Antibody substitutions against a DUF2383 domain-containing protein

The target, a DUF2383 domain-containing protein from unclassified Eubacteriales: MVKKMIEMDENKNMYETLKFLLEDLTKQSNDIKNAYKHMYDNCKEYDKEIFQRMYTNGVKHYKMLKELLNTLYKMDYNDENETIKSYKKYDAEKCIMDTYDILDDYTKLYTNIEGKDIYKDMIFEIIQDLQKNISMLNLVYMGEE

The starting Fv, with VH and VL each numbered sequentially: VH: EVQLLESGGGLVQPGGSLRLSCAASGFSFEFYNMSWVRQAPGKGLEWVSAIDSRGGNTYYADSVKGRFTISRDNSKNTLYLQMNSLRAEDTAVYYCAKVRTGFDYWGQGTLVTVSS VL: DIQMTQSPSSLSASVGDRVTITCRASQSIDSVVNWYQQKPGKAPKLLIYAYSLLRSGVPSRFSGSGSGTDFTLTISSLQPEDFATYYCQQFNFSGPTTFGQGTKVEIK

In silico complex, binder last:
């Protein structure tokens, strides 16, 4: 009885932890996607291709997480009440740091998914895309001096 | 470095009003929910209020509902708490907190004393 | 309203001791449980979020566990810098949150 009760409660904690991490990351993926769009709209012409690729991937990541929330938890992430954000003084250095932060969070999600689930492969793909984003942002940063 | 700096605390009489500010730097302020937490002298932590990153949704503890108003100005990286109809039990250090996985970063606090 | 009740309210321990602090929710919660450390005159610091996940830079001697309505913070081998007050919290991204009343860990 005690072991069975403990196992039930441990599964509930795992369920709630994954839900919590996915909710957090879905919000953060929407925010970083919008930050990449801002960079695209305001960057120099020779950097536009870099930010277009980052934004395109950001849209993909956001959609993947929204679908995952719906599939696993029957949740719909609602962004209908989004207000226009001010990105004053938002530069490549700040964008690098924000990308690093979300990469760390995806890594925590990855290490907390057990087994060889399809979600683990999805999260790993996002991690690889964000590492490429950081590399591309460093090129932008070096070009700005 | 994430930095949060509260200001606007002080001595005020019961029934009075006070406006707290929290200046934020070192992070993209507009991405994060923000919160106020207070701690009466010698007592534990008490959550006061929270506001989402978009400013559209606000939440209040029952003890302050109707008297306190949380707001933010994302163009100034500043969080506010308007406190009206102050009572002796509102005496506390008020902390501003950056919200993500919890209250991830806190300011140093500003003391509010409500006393005749 | 969800109440978070910590026990003990204070304890005395020596360096090297294993310390366990408990936190009980008044009812089953759909939110997660976080833990904070606060030293005198300082703001609290987030240690553990979502029951058991350590924040970056938090030593591995800290661990969180628990289920249902009963949650624990454990310090496996108490160090001099760990003498502080600890708070649990039921937390979610949008809505009211509640702190426990705190547990003071003092040097024996």
């Amino acid at each position: 009885m005690v072991k069975k009760m403990i196992e039930m409660d441990e599964n509930k904690n795992m369920y709630e932890t994954l839900k919590f991490l996915l909710e957090d990351l879905t919000k953060q993926s929407n925010d970083i996607k919008n930050a990449y769009k801002h960079m695209y709209d305001n960057c120099k012409e020779y950097d536009k291709e870099i930010f277009q690729r980052m934004y395109t991937n950001g849209v993909k990541h956001y959609k993947m997480l929204k679908e995952l929330l719906n599939t696993l938890y029957k949740m719909d992430y609602n962004d209908e009440n989004e207000t226009i954000k001010s990105y004053k003084k938002y530069d490549a250095e700040k964008c690098i740091m924000d990308t690093y932060d979300i990469l760390d969070d995806y890594t925590k999600l990855y290490t907390n998914i057990e087994g060889k689930d399809i979600y683990k492969d999805m999260i790993f793909e996002i991690i690889q895309d964000l590492q490429k984003n950081i590399s591309m942002l460093n090129l932008v940063y070096m070009g700005e001096e | 470095e994430v930095q949060l700096l509260e200001s606007g605390g002080g001595l005020v009489q019961p029934g009075g009003s006070l406006r707290l500010s929290c200046a934020a730097s070192g992070f993209s302020f507009e991405f994060y929910n923000m919160s106020w937490v207070r701690q009466a002298p010698g007592k534990g932590l008490e959550w006061v209020s929270a506001i989402d990153s978009r400013g559209g949704n606000t939440y209040y503890a029952d003890s302050v509902k109707g008297r306190f108003t949380i707001s933010r100005d994302n163009s100034k990286n500043t969080l506010y708490l308007q406190m009206n109809s102050l009572r002796a039990e509102d005496t506390a250090v008020y902390y501003c907190a950056k919200v993500r996985t919890g209250f991830d970063y806190w300011g140093q606090g500003t003391l509010v004393t409500v006393s005749s | 309203d969800i109440q978070m009740t910590q026990s003990p309210s204070s304890l005395s321990a020596s360096v090297g001791d294993r310390v366990t602090i408990t936190c009980r929710a008044s009812q089953s919660i759909d939110s997660v449980v976080n833990w904070y450390q606060q030293k005198p005159g300082k703001a609290p610091k987030l240690l553990i979020y979502a029951y058991s996940l350590l924040r970056s830079g938090v030593p591995s001697r800290f661990s969180g566990s628990g289920s249902g309505t009963d949650f624990t913070l454990t310090i496996s081998s108490l160090q001099p810098e760990d003498f502080a007050t600890y708070y649990c919290q039921q937390f979610n991204f949008s809505g009211p949150t509640t702190f426990g009343q705190g547990t003071k860990v003092e040097i024996k």

Nothing here rests on binding measurements: every structure and outcome is a prediction.

Step 1. Changing VH arginine 100 to leucine, VL tyrosine 49 to threonine and VL alanine 50 to phenylalanine was predicted to impair binding severely. In CDR-H3, Arg100 had formed salt bridges with target Asp24 and Asp105, which leucine cannot make. VL Tyr49 had rested against target Lys108, and Ala50 against target Phe20. The variant could not be placed reliably, so any of the three might have been responsible. The starting Fv remained the parent sequence.

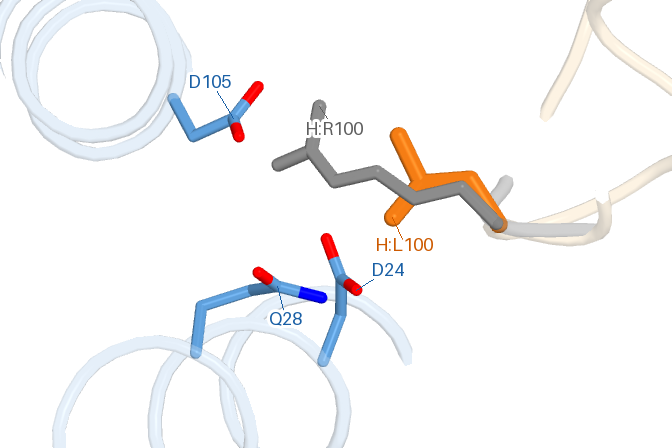
VH arginine 100 to leucine, overlaid on the parent pose near target Asp24 and Asp105, with the old side chain gray, the new one orange and target residues blue. Throughout, dashed lines are the polar contacts of just the one model drawn; the discussion ignores those that don't recur across predictions.

Step 2. With VH phenylalanine 27 to methionine and VL tyrosine 51 to lysine, predicted affinity was much lower. Phe27 had no lasting target contact, whereas Tyr51, in CDR-L2, had lain against target Asn13 and Glu16. No dependable complex emerged, but a flexible lysine may have been a poor replacement for the flat ring.

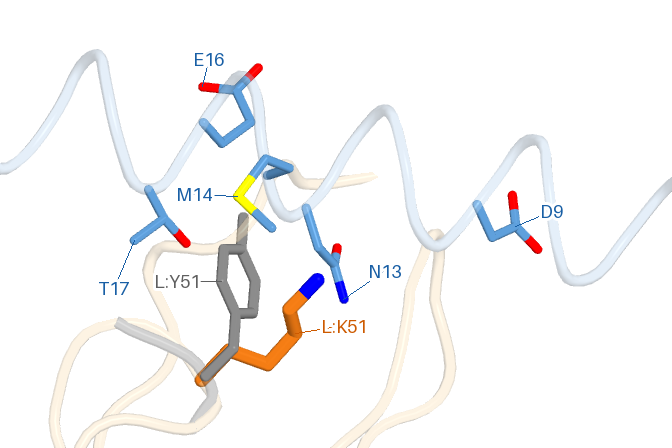
VL tyrosine 51 to lysine, overlaid on the parent pose near target Asn13 and Glu16.

Step 3. VH serine 53 to threonine, together with VL tyrosine 51 to arginine, was predicted to be very damaging. Ser53, in CDR-H2, had hydrogen-bonded to target Lys27, and threonine kept the hydroxyl while adding a methyl group. Arginine might have paired with target Glu16, but the binding mode was too uncertain to show this.

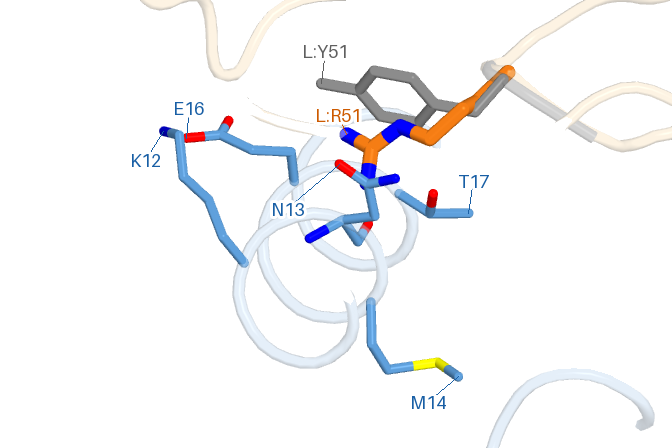
VL tyrosine 51 to arginine, overlaid on the parent pose beside target Asn13 and Glu16.

Step 4. A variant with VH arginine 54 to lysine and VL tyrosine 51 to aspartate was predicted to bind far worse. Arg54, in CDR-H2, had made a salt bridge with target Glu82, and lysine preserved its charge. Aspartate removed the VL ring and could have been repelled by target Glu16, although the new contacts were unresolved.

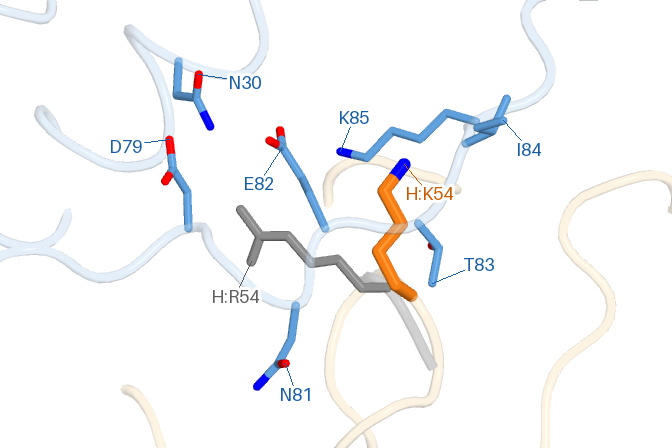
VH arginine 54 to lysine, overlaid on the parent pose near target Glu82 and Lys85.

Step 5. VH arginine 54 to tyrosine, VL aspartate 30 to asparagine and VL tyrosine 51 to asparagine were together expected to reduce affinity greatly. Neutralizing Asp30, in CDR-L1, removed a negative charge close to target Glu16. Any benefit was presumably outweighed by losing the Tyr51 ring or the charge that paired with target Glu82. No trustworthy structure resulted.

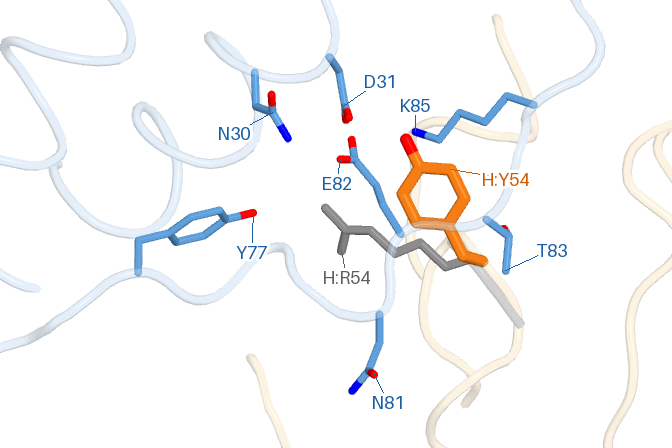
VH arginine 54 to tyrosine, overlaid on the parent pose near target Asp31 and Glu82.

Step 6. Predicted affinity fell sharply with VH serine 28 to asparagine and VL alanine 50 to isoleucine. Ser28, in CDR-H1, had hydrogen-bonded to target Asp98, and Ala50, in CDR-L2, had sat against target Phe20. The variant's placement was uncertain. As in step 1, a larger residue at VL position 50 may have crowded that ring.

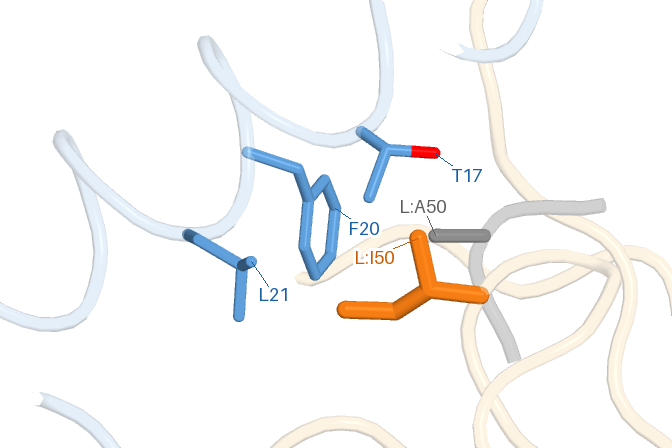
VL alanine 50 to isoleucine, with target Thr17, Phe20 and Leu21.

Step 7. Combining VH phenylalanine 31 to tyrosine with VL tyrosine 51 to asparagine was predicted to impair binding. Phe31, in CDR-H1, had packed against target Asp31 and Tyr87 while its backbone hydrogen-bonded to target Lys27. Without a reliable complex, the effect of the added hydroxyl could not be separated from the loss of VL Tyr51.

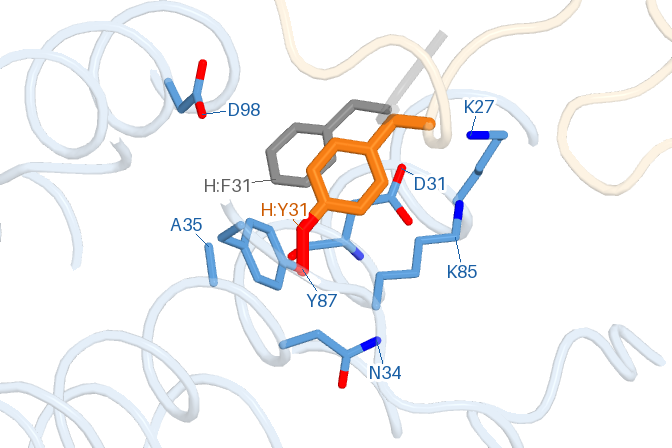
VH phenylalanine 31 to tyrosine, with target Lys27, Asp31 and Tyr87.

Step 8. The Fv was predicted to bind much worse with VH arginine 100 to histidine, VL tyrosine 51 to leucine and VL phenylalanine 91 to tryptophan. Histidine, shorter and mostly neutral, was unlikely to bridge target Asp24 and Asp105. Leucine removed the ring beside target Asn13, and tryptophan added bulk where CDR-L3 met target Phe20. The complex was again poorly defined, and the parent sequence stayed unchanged.

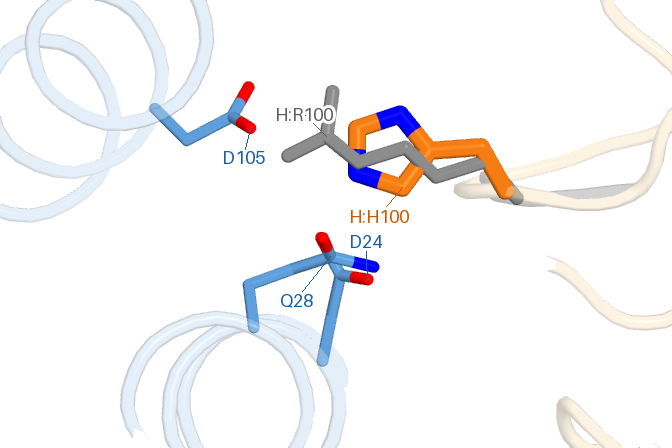
VH arginine 100 to histidine, overlaid on the parent pose near target Asp24 and Asp105.

Step 9. VH serine 28 to threonine and VL phenylalanine 93 to valine were together expected to enhance affinity greatly. Thr28 kept the hydrogen bond to target Asp98. In CDR-L3, Phe93 had covered target Phe20, Glu23 and Asp24, while valine reached only Phe20. Elsewhere, VH Phe31 gained contact with target Asp98, and VH Arg54 formed a salt bridge with target Asp31. The gain may therefore have come from VH settling differently, though neither substitution was tested alone. This variant became the parent sequence.

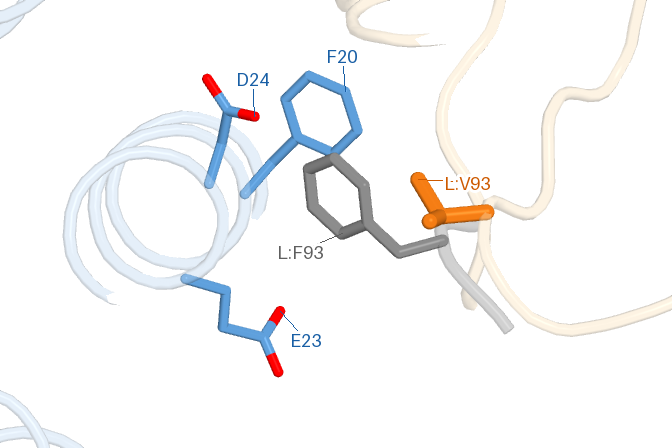
VL phenylalanine 93 to valine, with target Phe20, Glu23 and Asp24.

Step 10. With VH threonine 28 to histidine and VL arginine 55 to tryptophan, predicted affinity was far lower. His28 still bonded to target Asp98 and lay against target Tyr87 and Tyr90. VL position 55, previously without a stable contact, only grazed target Lys108. Although VH Arg100 gained packing with target Asp24, both contacts acquired in step 9 disappeared, suggesting that added bulk had shifted the VH loops. Both substitutions were dropped.

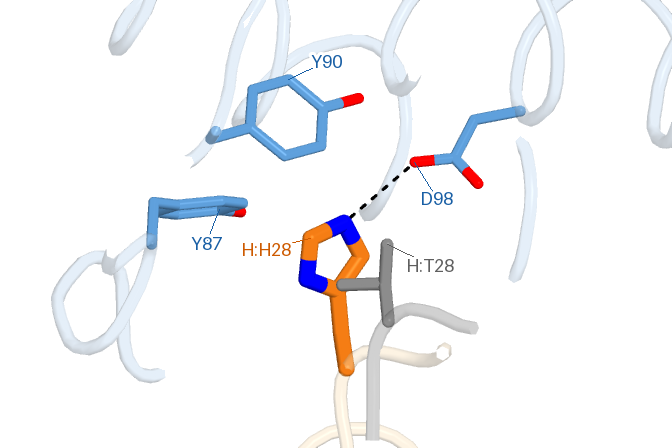
VH threonine 28 to histidine, with target Tyr87, Tyr90 and Asp98.

Step 11. VH arginine 54 to lysine with VH glycine 55 to asparagine was predicted to be advantageous. Arg54 had paired with target Asp31 and packed against target Asn81, but also lay near the like charge of target Lys85. Lysine only brushed target Lys27, Tyr77 and Asn81 to Thr83, and Asn55 added a faint contact with target Asn81. Eased repulsion may have helped, but these contacts did not clearly explain the gain. Both substitutions entered the parent sequence, suggesting that the lysine had not been the main problem in step 4.

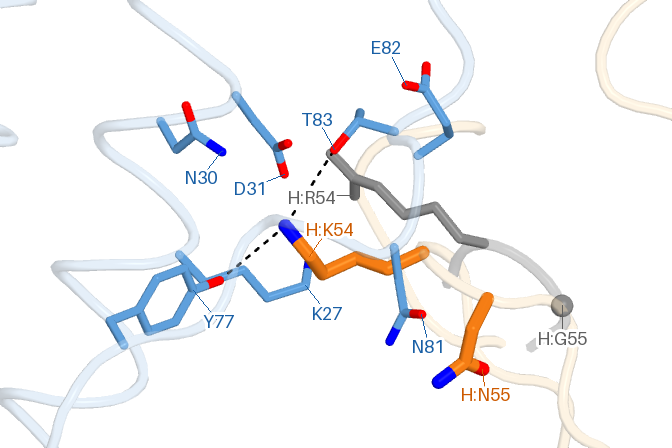
VH arginine 54 to lysine and glycine 55 to asparagine, with target Asp31, Asn81 and Glu82.

Step 12. VH phenylalanine 31 to asparagine, paired with VL tyrosine 49 to isoleucine, was predicted to be highly damaging. Phe31 had packed against target Asp31, Tyr87 and Asp98, whereas the framework residue Tyr49 by now only skimmed target Phe20, Leu21 and Lys108. Losing the VH ring seemed the likelier cause, but no credible complex was available to confirm it. Neither substitution was kept.

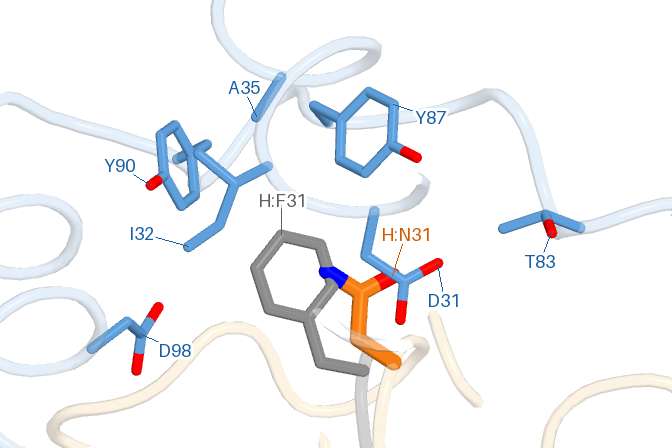
VH phenylalanine 31 to asparagine, overlaid on the parent pose near target Asp31, Tyr87 and Asp98.

Step 13. Changing VH glycine 26 to isoleucine and VH tyrosine 32 to glutamate was expected to reduce affinity. Position 26 made no steady contact before or after, and glutamate lost the light touch of Tyr32 on target Gln28. VH Phe27 gained target Lys94, while VH Thr28 lost a contact it had by then made with target Tyr90. A change in the shape of CDR-H1 was a possible cause, and the parent sequence stood.

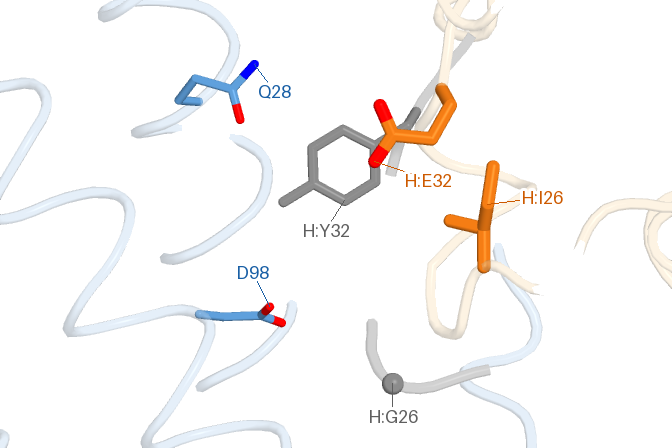
VH tyrosine 32 to glutamate and glycine 26 to isoleucine, with target Gln28 and Asp98.

Step 14. VL serine 52 to phenylalanine, VL serine 56 to asparagine and VL valine 93 to leucine were together predicted to improve binding. Ser52, in CDR-L2, had made no stable contact, but phenylalanine lay against target Lys12, Met14 and Thr17. Val93 had by then lost steady contact, and the longer leucine reached target Phe20, Glu23 and Asp24. Asn56, like serine, only grazed target Lys108, while VL Leu53 gained target Asn112. Broader packing probably explained the gain, and all three substitutions joined the parent sequence.

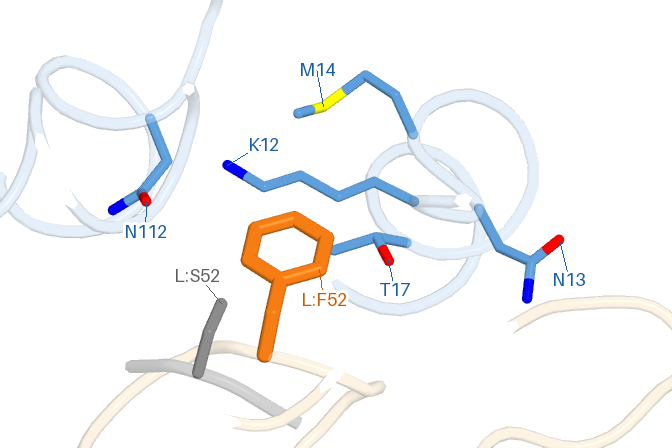
VL serine 52 to phenylalanine, with target Lys12, Met14 and Thr17.

Step 15. Predicted affinity was lower with VH tyrosine 32 to lysine and VL tyrosine 49 to tryptophan. Lys32 scarcely reached target Gln28 and Asp101, the latter also brushed by tyrosine. Trp49 turned marginal contacts into packing against target Phe20, Leu21 and Lys108. However, VH Arg100 lost its salt bridge with target Asp24 and its contact with target Gln28, and VL Leu53 lost target Leu21. The larger ring may have displaced its neighbors, or the loss of Tyr32 may have unsettled VH, as was possible in step 13. The variant was set aside.

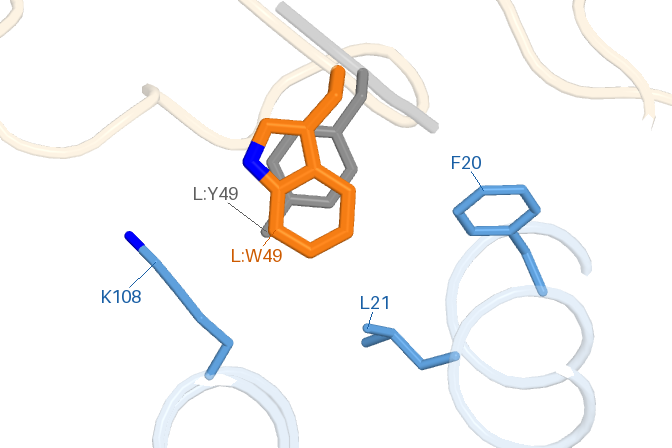
VL tyrosine 49 to tryptophan, with target Phe20, Leu21 and Lys108.

The best design came from step 14 and was predicted, with a confidently modelled interface, to bind far better than the starting Fv. It carried VH Thr28, Lys54 and Asn55 and VL Phe52, Asn56 and Leu93.

Its sequence: VH: EVQLLESGGGLVQPGGSLRLSCAASGFTFEFYNMSWVRQAPGKGLEWVSAIDSKNGNTYYADSVKGRFTISRDNSKNTLYLQMNSLRAEDTAVYYCAKVRTGFDYWGQGTLVTVSS VL: DIQMTQSPSSLSASVGDRVTITCRASQSIDSVVNWYQQKPGKAPKLLIYAYFLLRNGVPSRFSGSGSGTDFTLTISSLQPEDFATYYCQQFNLSGPTTFGQGTKVEIK

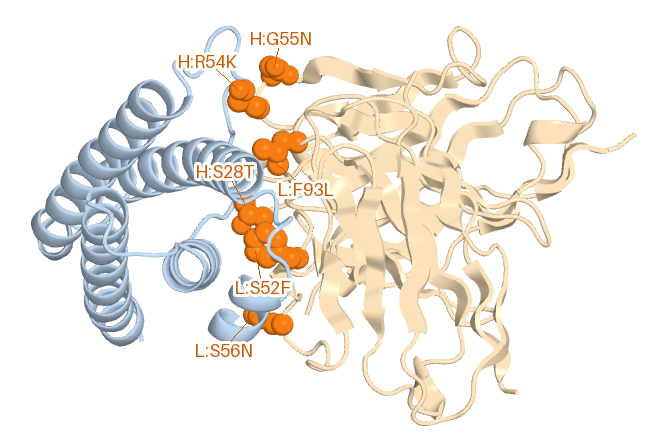
The whole final complex, with the target pale blue, the Fv pale orange and side chains that differ from the start as orange spheres.

The predictions favored a mostly hydrophobic cluster around helical target Phe20, supplied by VL Val32, Ala50, Phe91 and Leu93 and VH Thr101. Alongside it, they favored aromatic rings at VL 51 and 52 against target Lys12 to Thr17, and leucine at VL 53 against target Leu21 and Asn112.

On the polar side, the preferred design had arginine at VH 100 to bridge target Asp24 and Asp105, and small hydroxyl side chains at VH 28 and 53 for target Asp98 and Lys27. Phenylalanine at VH 31 covered target Asp31, Lys85, Tyr87 and Asp98. VH Glu30 and Lys54 hydrogen-bonded to target loop backbone, at Ser86 and Tyr87 and at Asn78 and Thr83 respectively.

The predictions disfavored replacing VL Tyr51, VL Tyr49, VH Phe31 or VH Arg100, enlarging VL Ala50, adding either charge at VH 32, and exceeding threonine's size at VH 28. Since substitutions always came in groups, each preference remained an inference. New packing tended to be favored when the surrounding contacts survived, and disfavored when it came at their expense.